# Mutating a minibinder against a bacterial phosphohydrolase

Target, a bacterial phosphohydrolase: MRLSPQFEKALIYATRIHGGKLRKKTRIPYIAHILGVTAIALEYGANETEAIAALLHDAVEDCGGAKRLRDIEHKFGKRVARIVEDCTDTDQTPKPPWLERKKAYVEHVRHASMPTKLVSASDKLHNIRAILMDYRQEDS

Starting minibinder: MIDVFKILIFYLFFLAALHDSIKSSSSSSSSVKSLNPLKRAIMEAAEELFSVLKKIRDSSDDDDDDDDDDEEEKDLIKQLKKRLKRLMKR

Predicted complex (target, then binder):
């Protein structure tokens, strides 16, 4: 598979929208998570659309909601925007109880497109690997 | 109540749902790349995470009866345990 200048544009876009942010309770730049998720997705065979979606998977949740989603669609197309939207947990007000939100999100991903599943799996694999590393470093 | 514990349980449910919904049969037509390795990676992550969850709950000797459990949550946890146990069997 070959990555085009569209991927470069997406990389720059992701860097700008997450600029200055850190991963919660760490000094690690947030872009490290974005790059890690994208690397995992590519290693498991992501095409360019899926790789761009991986770069942008948190953009709607973290960086501007519906307005952000429309910007992504304009710049990167409907397929990217749909994957990003499907990776986003609901942002209802008021929020349902945590367990009900997560049950609904699990059911949503169960029926999601394969591209969405690949990006979502890559996100969870990256998070889990970080959790496991932290657990082991605390002298277990 | 531990937020980390809730996150681990959520990730296990999420990984189980992903693994079950990613079909190996799509590889029989023409290539969607790397689906079997992805499913394997998901299961390996779930096994490692479940091992951490078990260590946190060292006293799982009392896992036979609960009177106050949410029936829906209890069913989901039961399904998760069965799925993981089948996959860990060799």
């Amino acid at each position: 598979m070959r990555l085009s200048p569209q991927f470069e544009k997406a990389l720059i876009y992701a860097t700008r929208i997450h600029g200055g942010k850190l991963r919660k309770k760490t000094r690690i730049p947030y872009i490290a998570h974005i790059l890690g998720v994208t690397a995992i997705a590519l290693e498991y065979g992501a095409n360019e659309t899926e790789a761009i979606a991986a770069l942008l998977h948190d953009a709607v949740e973290d960086c501007g909601g519906a307005k952000r989603l429309r910007d992504i669609e304009h710049k990167f197309g409907k397929r990217v925007a749909r994957i990003v939207e499907d990776c986003t947990d609901t942002d209802q007000t008021p929020k349902p109880p945590w367990l009900e939100r997560k049950k609904a999100y699990v059911e949503h991903v169960r029926h999601a497109s394969m591209p969405t599943k690949l990006v979502s799996a890559s996100d969870k694999l990256h998070n889990i690997r970080a959790i496991l590393m932290d657990y082991r470093q605390e002298d277990s | 109540m531990i937020d980390v514990f809730k996150i681990l349980i959520f990730y296990l449910f999420f990984l189980a749902a992903l693994h079950d919904s990613i079909k190996s049969s799509s590889s029989s037509s023409s290539s969607v790349k790397s689906l079997n390795p992805l499913k394997r990676a998901i299961m390996e992550a779930a096994e490692e995470l479940f091992s951490v969850l078990k260590k946190i709950r060292d006293s799982s000797d009392d896992d036979d009866d609960d009177d106050d459990d949410d029936e829906e949550e209890k069913d989901l946890i039961k399904q998760l345990k069965k799925r993981l146990k089948r996959l860990m069997k060799r």

Every structure and every change in binding described here was computed, and none was measured.

## Design 1: p.Lys33Arg

Lys33, in the binder's second helix, had no lasting contact with the target. Arginine there scored about level with the starting design, which remained the baseline. Arg33 formed a salt bridge to target Glu50 and a hydrogen bond to the backbone of Gly45, but these links apparently added little.

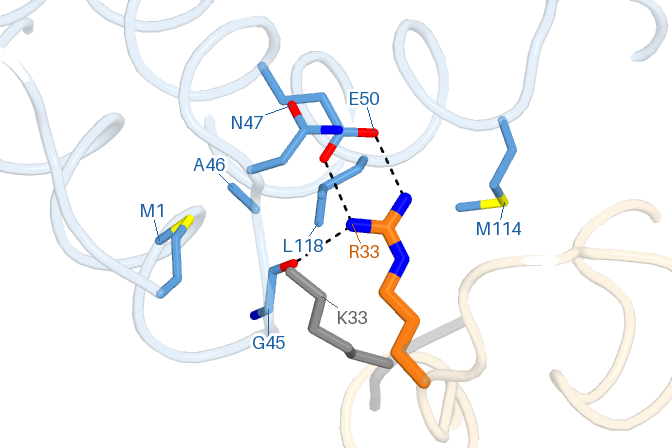
The p.Lys33Arg site, with the old side chain in gray, the new one in orange and target residues, including Gly45 and Glu50, in blue. Each close-up shows one of several predicted models, with close polar atoms joined by dashes; some don't hold up in repeat predictions, and the text doesn't count them.

## Design 2: p.Tyr11Glu/p.Phe14Tyr

In the binder's first helix, Tyr11 lay against target Lys124, Asn127, Ile128 and Ile131, and Phe14 against target Tyr105, Val106, Val109, Ser120 and Lys124. The mutations were predicted to be harmless, without enough benefit to be kept. Glu11 retained only Lys124 and Ile128, while Tyr14 hydrogen-bonded to target Ser120 and the backbone of Lys117 and Ala121. New polar bonds may have offset lost packing.

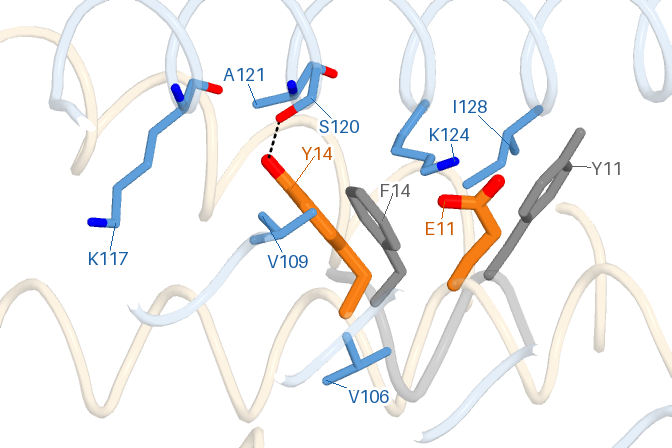
The p.Tyr11Glu/p.Phe14Tyr sites with target Lys117, Ser120, Ala121, Lys124 and Ile128.

## Design 3: p.Phe10Arg/p.Leu38Glu

Binder Phe10 nestled among target Trp98, Lys102, Tyr105, Val106 and Lys124, while Leu38, in the second helix, met target Tyr44 and Leu118. This design scored far below the baseline and was dropped. It could not be placed reliably on the target, so its contacts are unknown. Putting charges into hydrophobic packing sites was probably costly, though neither mutation was tested alone.

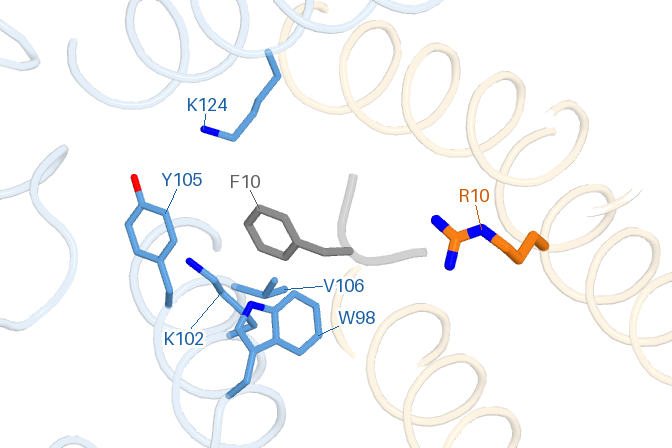
The p.Phe10Arg variant laid onto the earlier design's pose, beside target Trp98, Lys102, Tyr105, Val106 and Lys124.

## Design 4: p.Ala17Trp

Ala17, in the binder's first helix, only grazed target Val106 and Arg110. With tryptophan, the binder was predicted to bind more weakly, so alanine stayed. Trp17 pressed against both residues, but binder Phe14 lost target Tyr105 and binder Val52 lost target Tyr135. The rigid ring may have nudged the binder out of position.

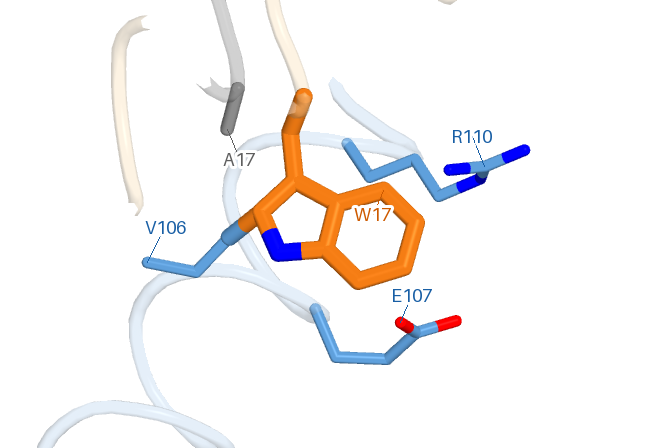
The p.Ala17Trp site with target Val106, Glu107 and Arg110.

## Design 5: p.Phe13Leu/p.Ala41Tyr/p.Val52Ile/p.Leu76Tyr

Binder Phe13 brushed target Val106, binder Ala41 and Val52 rested on target Tyr44 and Tyr135 respectively, and Leu76, in the third helix, had no stable partner. The combination was far inferior by the score and was discarded. Tyr41 added target Leu125, Ile52 added Leu132, and Tyr76 reached Leu99 and Lys103, while Leu13 still skimmed Val106. These gains do not explain the drop.

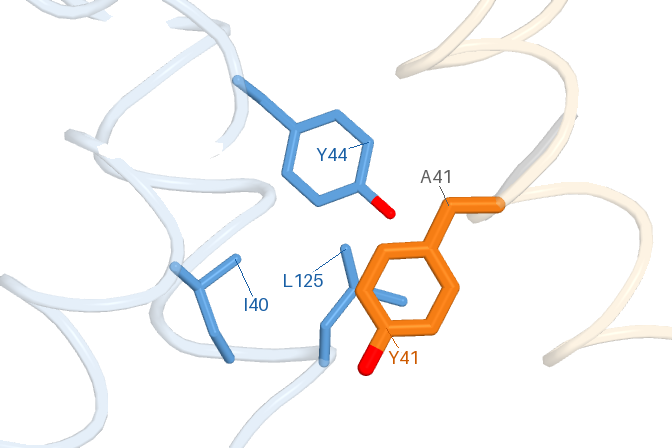
The p.Ala41Tyr site with target Ile40, Tyr44 and Leu125.

## Design 6: p.Lys6Tyr

Lys6, early in the binder's first helix, leaned on target Trp98. The mutation was predicted to be helpful, and this design became the baseline. Tyr6 kept the same partner, and an aromatic ring probably suits tryptophan's flat surface better than a flexible, charged chain. Elsewhere, binder Tyr11 gained a hydrogen bond to the backbone of target Ile128, and binder Val52 lost target Tyr135.

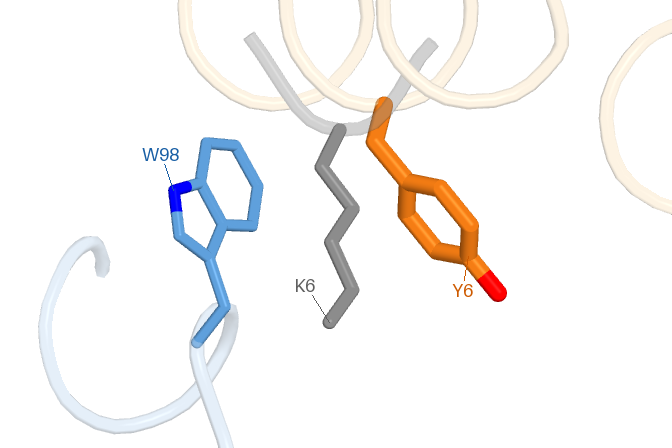
The p.Lys6Tyr site beside target Trp98.

## Design 7: p.Tyr11Arg

Binder Tyr11 now lay along target Lys124 and Ile128 and hydrogen-bonded to their backbone. Arginine scored below the baseline and was not kept. It preserved that packing but traded the backbone bonds for a bond to target Asn127, and binder Phe10 slipped off target Val106 and Lys124. Since glutamate was tolerated here alongside p.Phe14Tyr, the trouble may have been positive charge near Lys124.

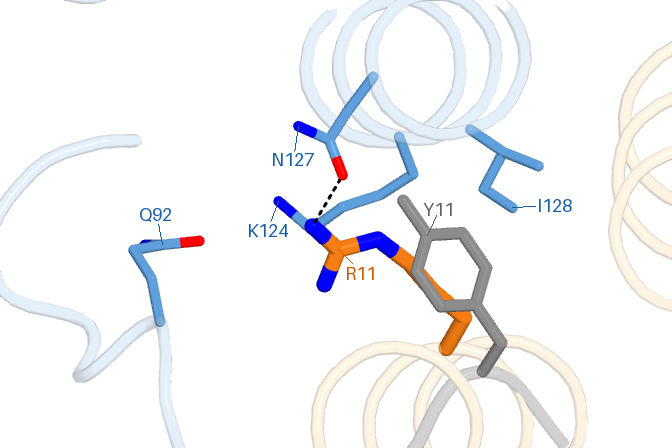
The p.Tyr11Arg site with target Lys124, Asn127 and Ile128.

## Design 8: p.Ala17Met/p.Pro37Arg

In the baseline, binder Ala17 touched target Arg110, and Pro37, in the second helix, touched target Tyr44. The new design was predicted to bind more tightly, and both mutations were carried forward. Met17 spread across target Val106, Val109 and Arg110, while Arg37 stayed with Tyr44. Flexible methionine may fill this space more comfortably than tryptophan did, although its contribution cannot be separated from that of Arg37.

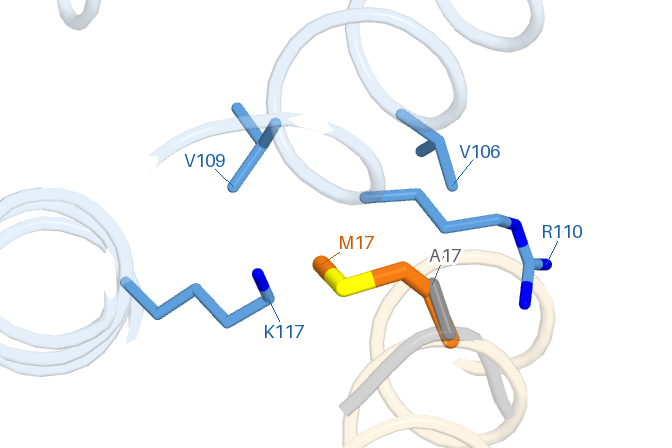
The p.Ala17Met site with target Val106, Val109, Arg110 and Lys117.

## Design 9: p.Ile7Gln/p.Phe10Tyr/p.Ser31Met/p.Ser34Ala

Binder Ile7 contacted target Trp98 and Ile131, and Phe10 occupied its niche between target Trp98 and Lys124. In the second helix, Ser31 grazed target Met114 and Ser34 hydrogen-bonded to the backbone of target Tyr44. The result was superior by the score and became the baseline.

Met31 settled against target Met114, Pro115 and Leu118, and Tyr10 kept all of phenylalanine's partners. Gln7 retained only Trp98, while Ala34 and binder Tyr11 gave up their hydrogen bonds to the target backbone. The added hydrophobic packing is a plausible source of the gain, but no mutation was isolated.

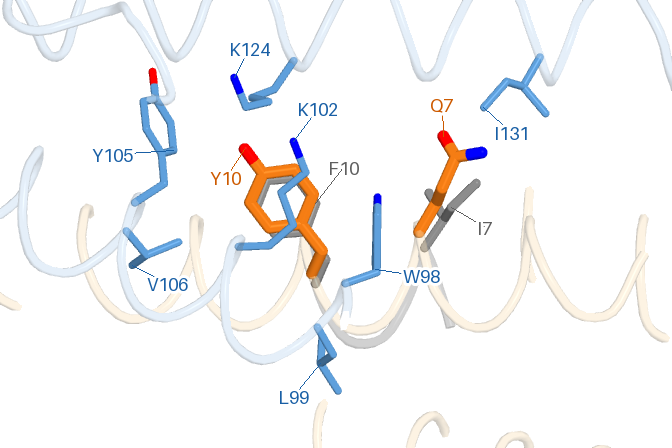
The p.Ile7Gln/p.Phe10Tyr sites with target Trp98, Lys102, Tyr105, Lys124 and Ile131.

## Design 10: p.Tyr10Ser/p.Phe14Ile/p.Ser21Tyr/p.Ala41Met

Binder Tyr10 filled the same niche, and Phe14 met target Val106, Ser120, Ala121 and Lys124. Binder Ser21 and Ala41 touched target Lys117 and Leu125 respectively. Together the mutations were predicted to be harmful, and the baseline stood. Ser10 reached only target Trp98 and Lys102, and Ile14 lost Ser120 and Ala121 while gaining Tyr105. Tyr21 added target Met114, and Met41 stayed on Leu125. Removing the central aromatic rings likely outweighed any gains.

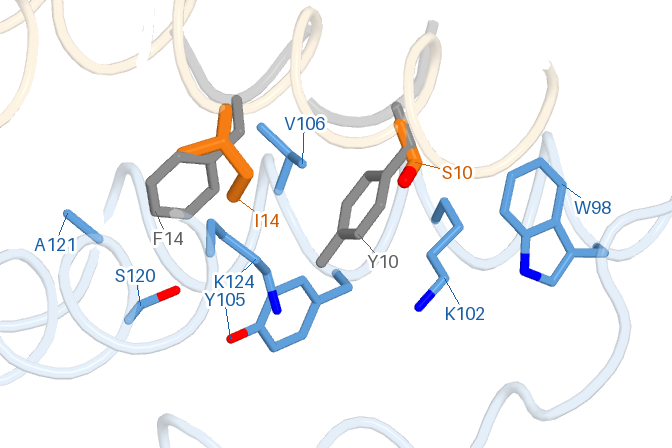
The p.Tyr10Ser/p.Phe14Ile sites with target Trp98, Tyr105, Val106, Ser120 and Lys124.

## Design 11: p.Ser30Ala

Ser30, in the binder's second helix, made no persistent contact with the target. The mutation left the score essentially unchanged and was not adopted. Alanine found no partner either, which probably explains the indifference.

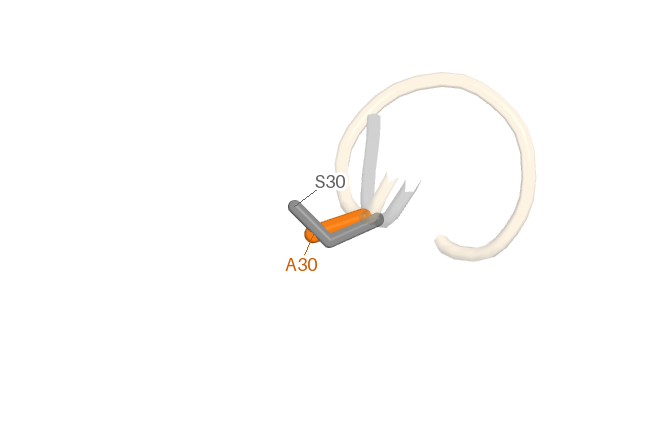
The p.Ser30Ala site, with no target residue close enough to be drawn.

## Design 12: p.Phe13Leu/p.Ser25Ala

Binder Phe13 now rested on target Lys103, while Ser25, in a binder loop, had no regular partner. The pair was predicted to be harmless but did not replace the baseline. Leu13 held on to Lys103, Ala25 brushed target Met114, and binder Ile9 lost target Leu99. Position 13 seemed not to need a ring.

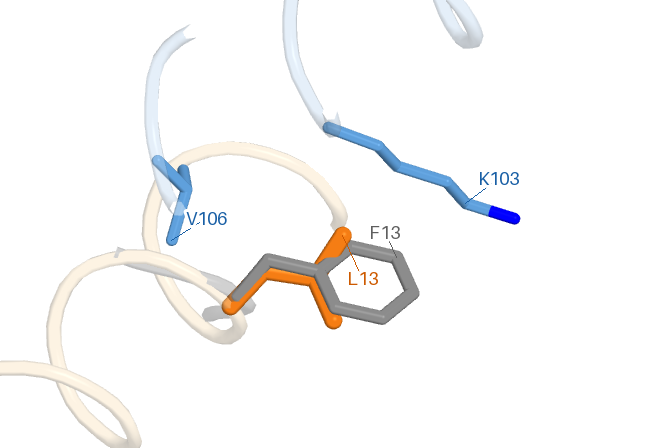
The p.Phe13Leu site with target Lys103 and Val106.

## Design 13: p.Ser21Met/p.Ala45Trp

Binder Ser21 sat against target Lys117, and Ala45, in the second helix, against target Ile128. The design scored on a par with the baseline and was set aside. Met21 added target Met114, and Trp45 stretched over target Leu125, Ile128, Arg129 and Leu132. There was apparently room for bulk, but the broader contact brought no clear reward.

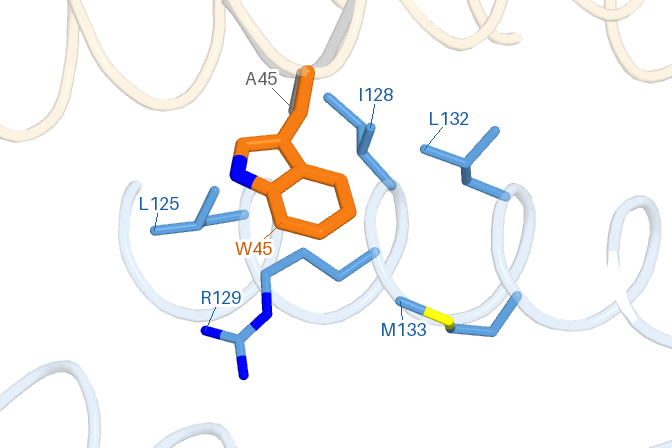
The p.Ala45Trp site with target Leu125, Ile128, Arg129 and Leu132.

## Design 14: p.Gln7Ile/p.Met17Glu/p.Ser21Trp/p.Ala45Ile

Binder Met17 spanned target Val106, Val109, Arg110 and Lys117, while binder Gln7, Ser21 and Ala45 touched target Trp98, Lys117 and Ile128 respectively. Predicted binding was about the same, and none of the mutations was kept.

Glu17 touched Val106 and formed a salt bridge with Arg110, but it sat near the like-charged target Glu107, and binder Asp20 lost its own bridge to Arg110. Ile7 regained target Ile131, Trp21 added Met114, and Ile45 added Arg129 and Leu132. Gains and losses may have canceled out.

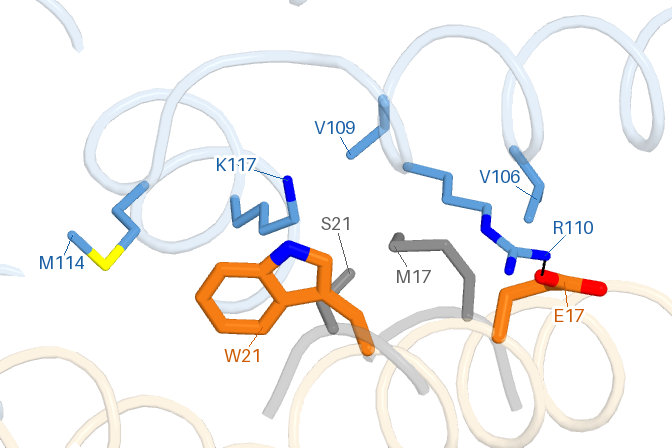
The p.Met17Glu/p.Ser21Trp sites with target Val106, Arg110, Met114 and Lys117.

## Design 15: p.Ile56Lys

Ile56, late in the binder's second helix, lay against target Tyr135. Lysine scored neither clearly above nor below the baseline, so isoleucine stayed. Lys56 kept Tyr135 and added a salt bridge to target Glu138. Water competes for charged groups, which may be why the bridge made little difference.

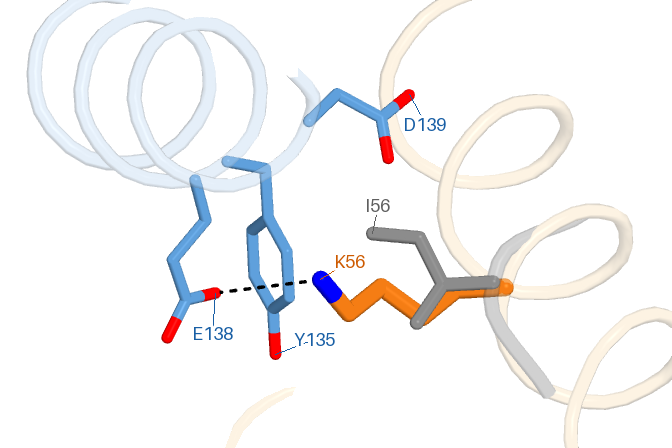
The p.Ile56Lys site with target Tyr135, Glu138 and Asp139.

## Design 16: p.Tyr10Phe/p.Tyr11Phe/p.Met31Phe/p.Leu49Val

Binder Tyr10 sat in its niche, with Tyr11 beside it on target Lys124 and Ile128. Binder Met31 covered target Met114, Pro115 and Leu118, and Leu49 covered target Ile128, Ile131 and Leu132. This design was inferior by the score and was dropped.

Phe10 kept the same partners, and Phe11 added target Asn127 and Ile131. However, Phe31 exchanged Leu118 for target Glu50, Val49 no longer reached Ile128, and binder Leu38 also lost Leu118. Poorer packing along the second helix may be responsible, though the effects cannot be untangled.

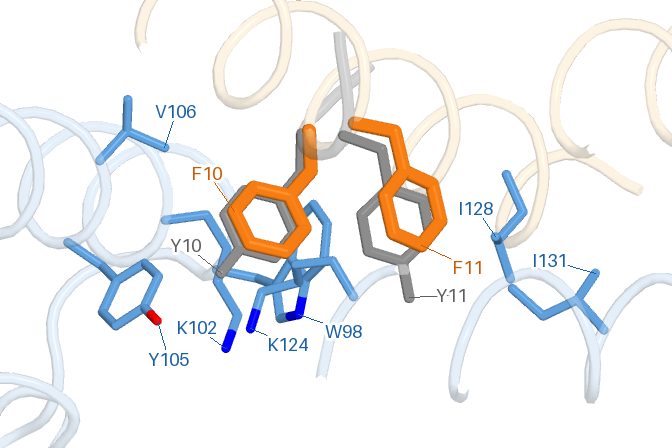
The p.Tyr10Phe/p.Tyr11Phe sites with target Trp98, Tyr105, Lys124, Ile128 and Ile131.

## The best design and what the target favors

Design 9 was the best overall and scored far above the start, with a confidently predicted interface. It carried p.Lys6Tyr/p.Ile7Gln/p.Phe10Tyr/p.Ala17Met/p.Ser31Met/p.Ser34Ala/p.Pro37Arg.

Final minibinder: MIDVFYQLIYYLFFLAMLHDSIKSSSSSSSMVKALNRLKRAIMEAAEELFSVLKKIRDSSDDDDDDDDDDEEEKDLIKQLKKRLKRLMKR

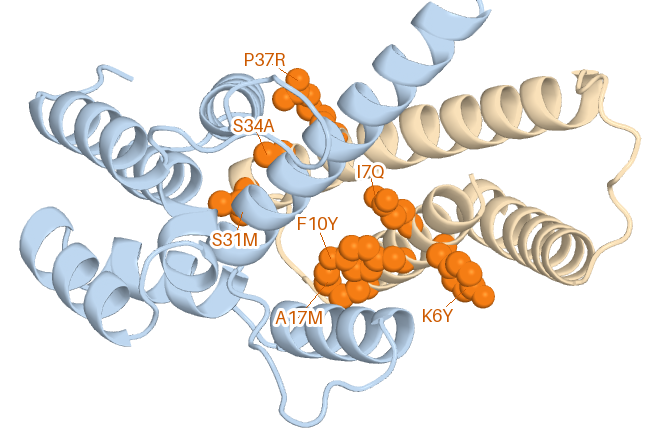
The final complex, with the target in pale blue, the binder in pale orange and side chains that differ from the start as orange spheres.

The predictions favor an aromatic face on the binder's first helix: tyrosine at 6 against target Trp98, and phenylalanine or tyrosine at 10 and 14 near target Val106 and Lys124. Binder Tyr11 covers target Lys124 and Ile128, and flexible methionine appears to suit position 17, over target Val106, Val109 and Arg110.

On the second helix, they favor aliphatic side chains with enough reach: Met31 and Leu38 around target Leu118, and Leu49 against target Ile128, Ile131 and Leu132. Most of these preferences come from combined mutations, so they are less certain than that for Tyr6. Binder positions 13, 21, 45 and 56 appear more forgiving.

The predictions argue against arginine at 11 and tryptophan at 17, against charging 10 and 38 together, and probably against stripping the rings from 10 and 14. New salt bridges from 33 and 56 brought no clear benefit, and extra contacts alone were a poor guide to tighter predicted binding.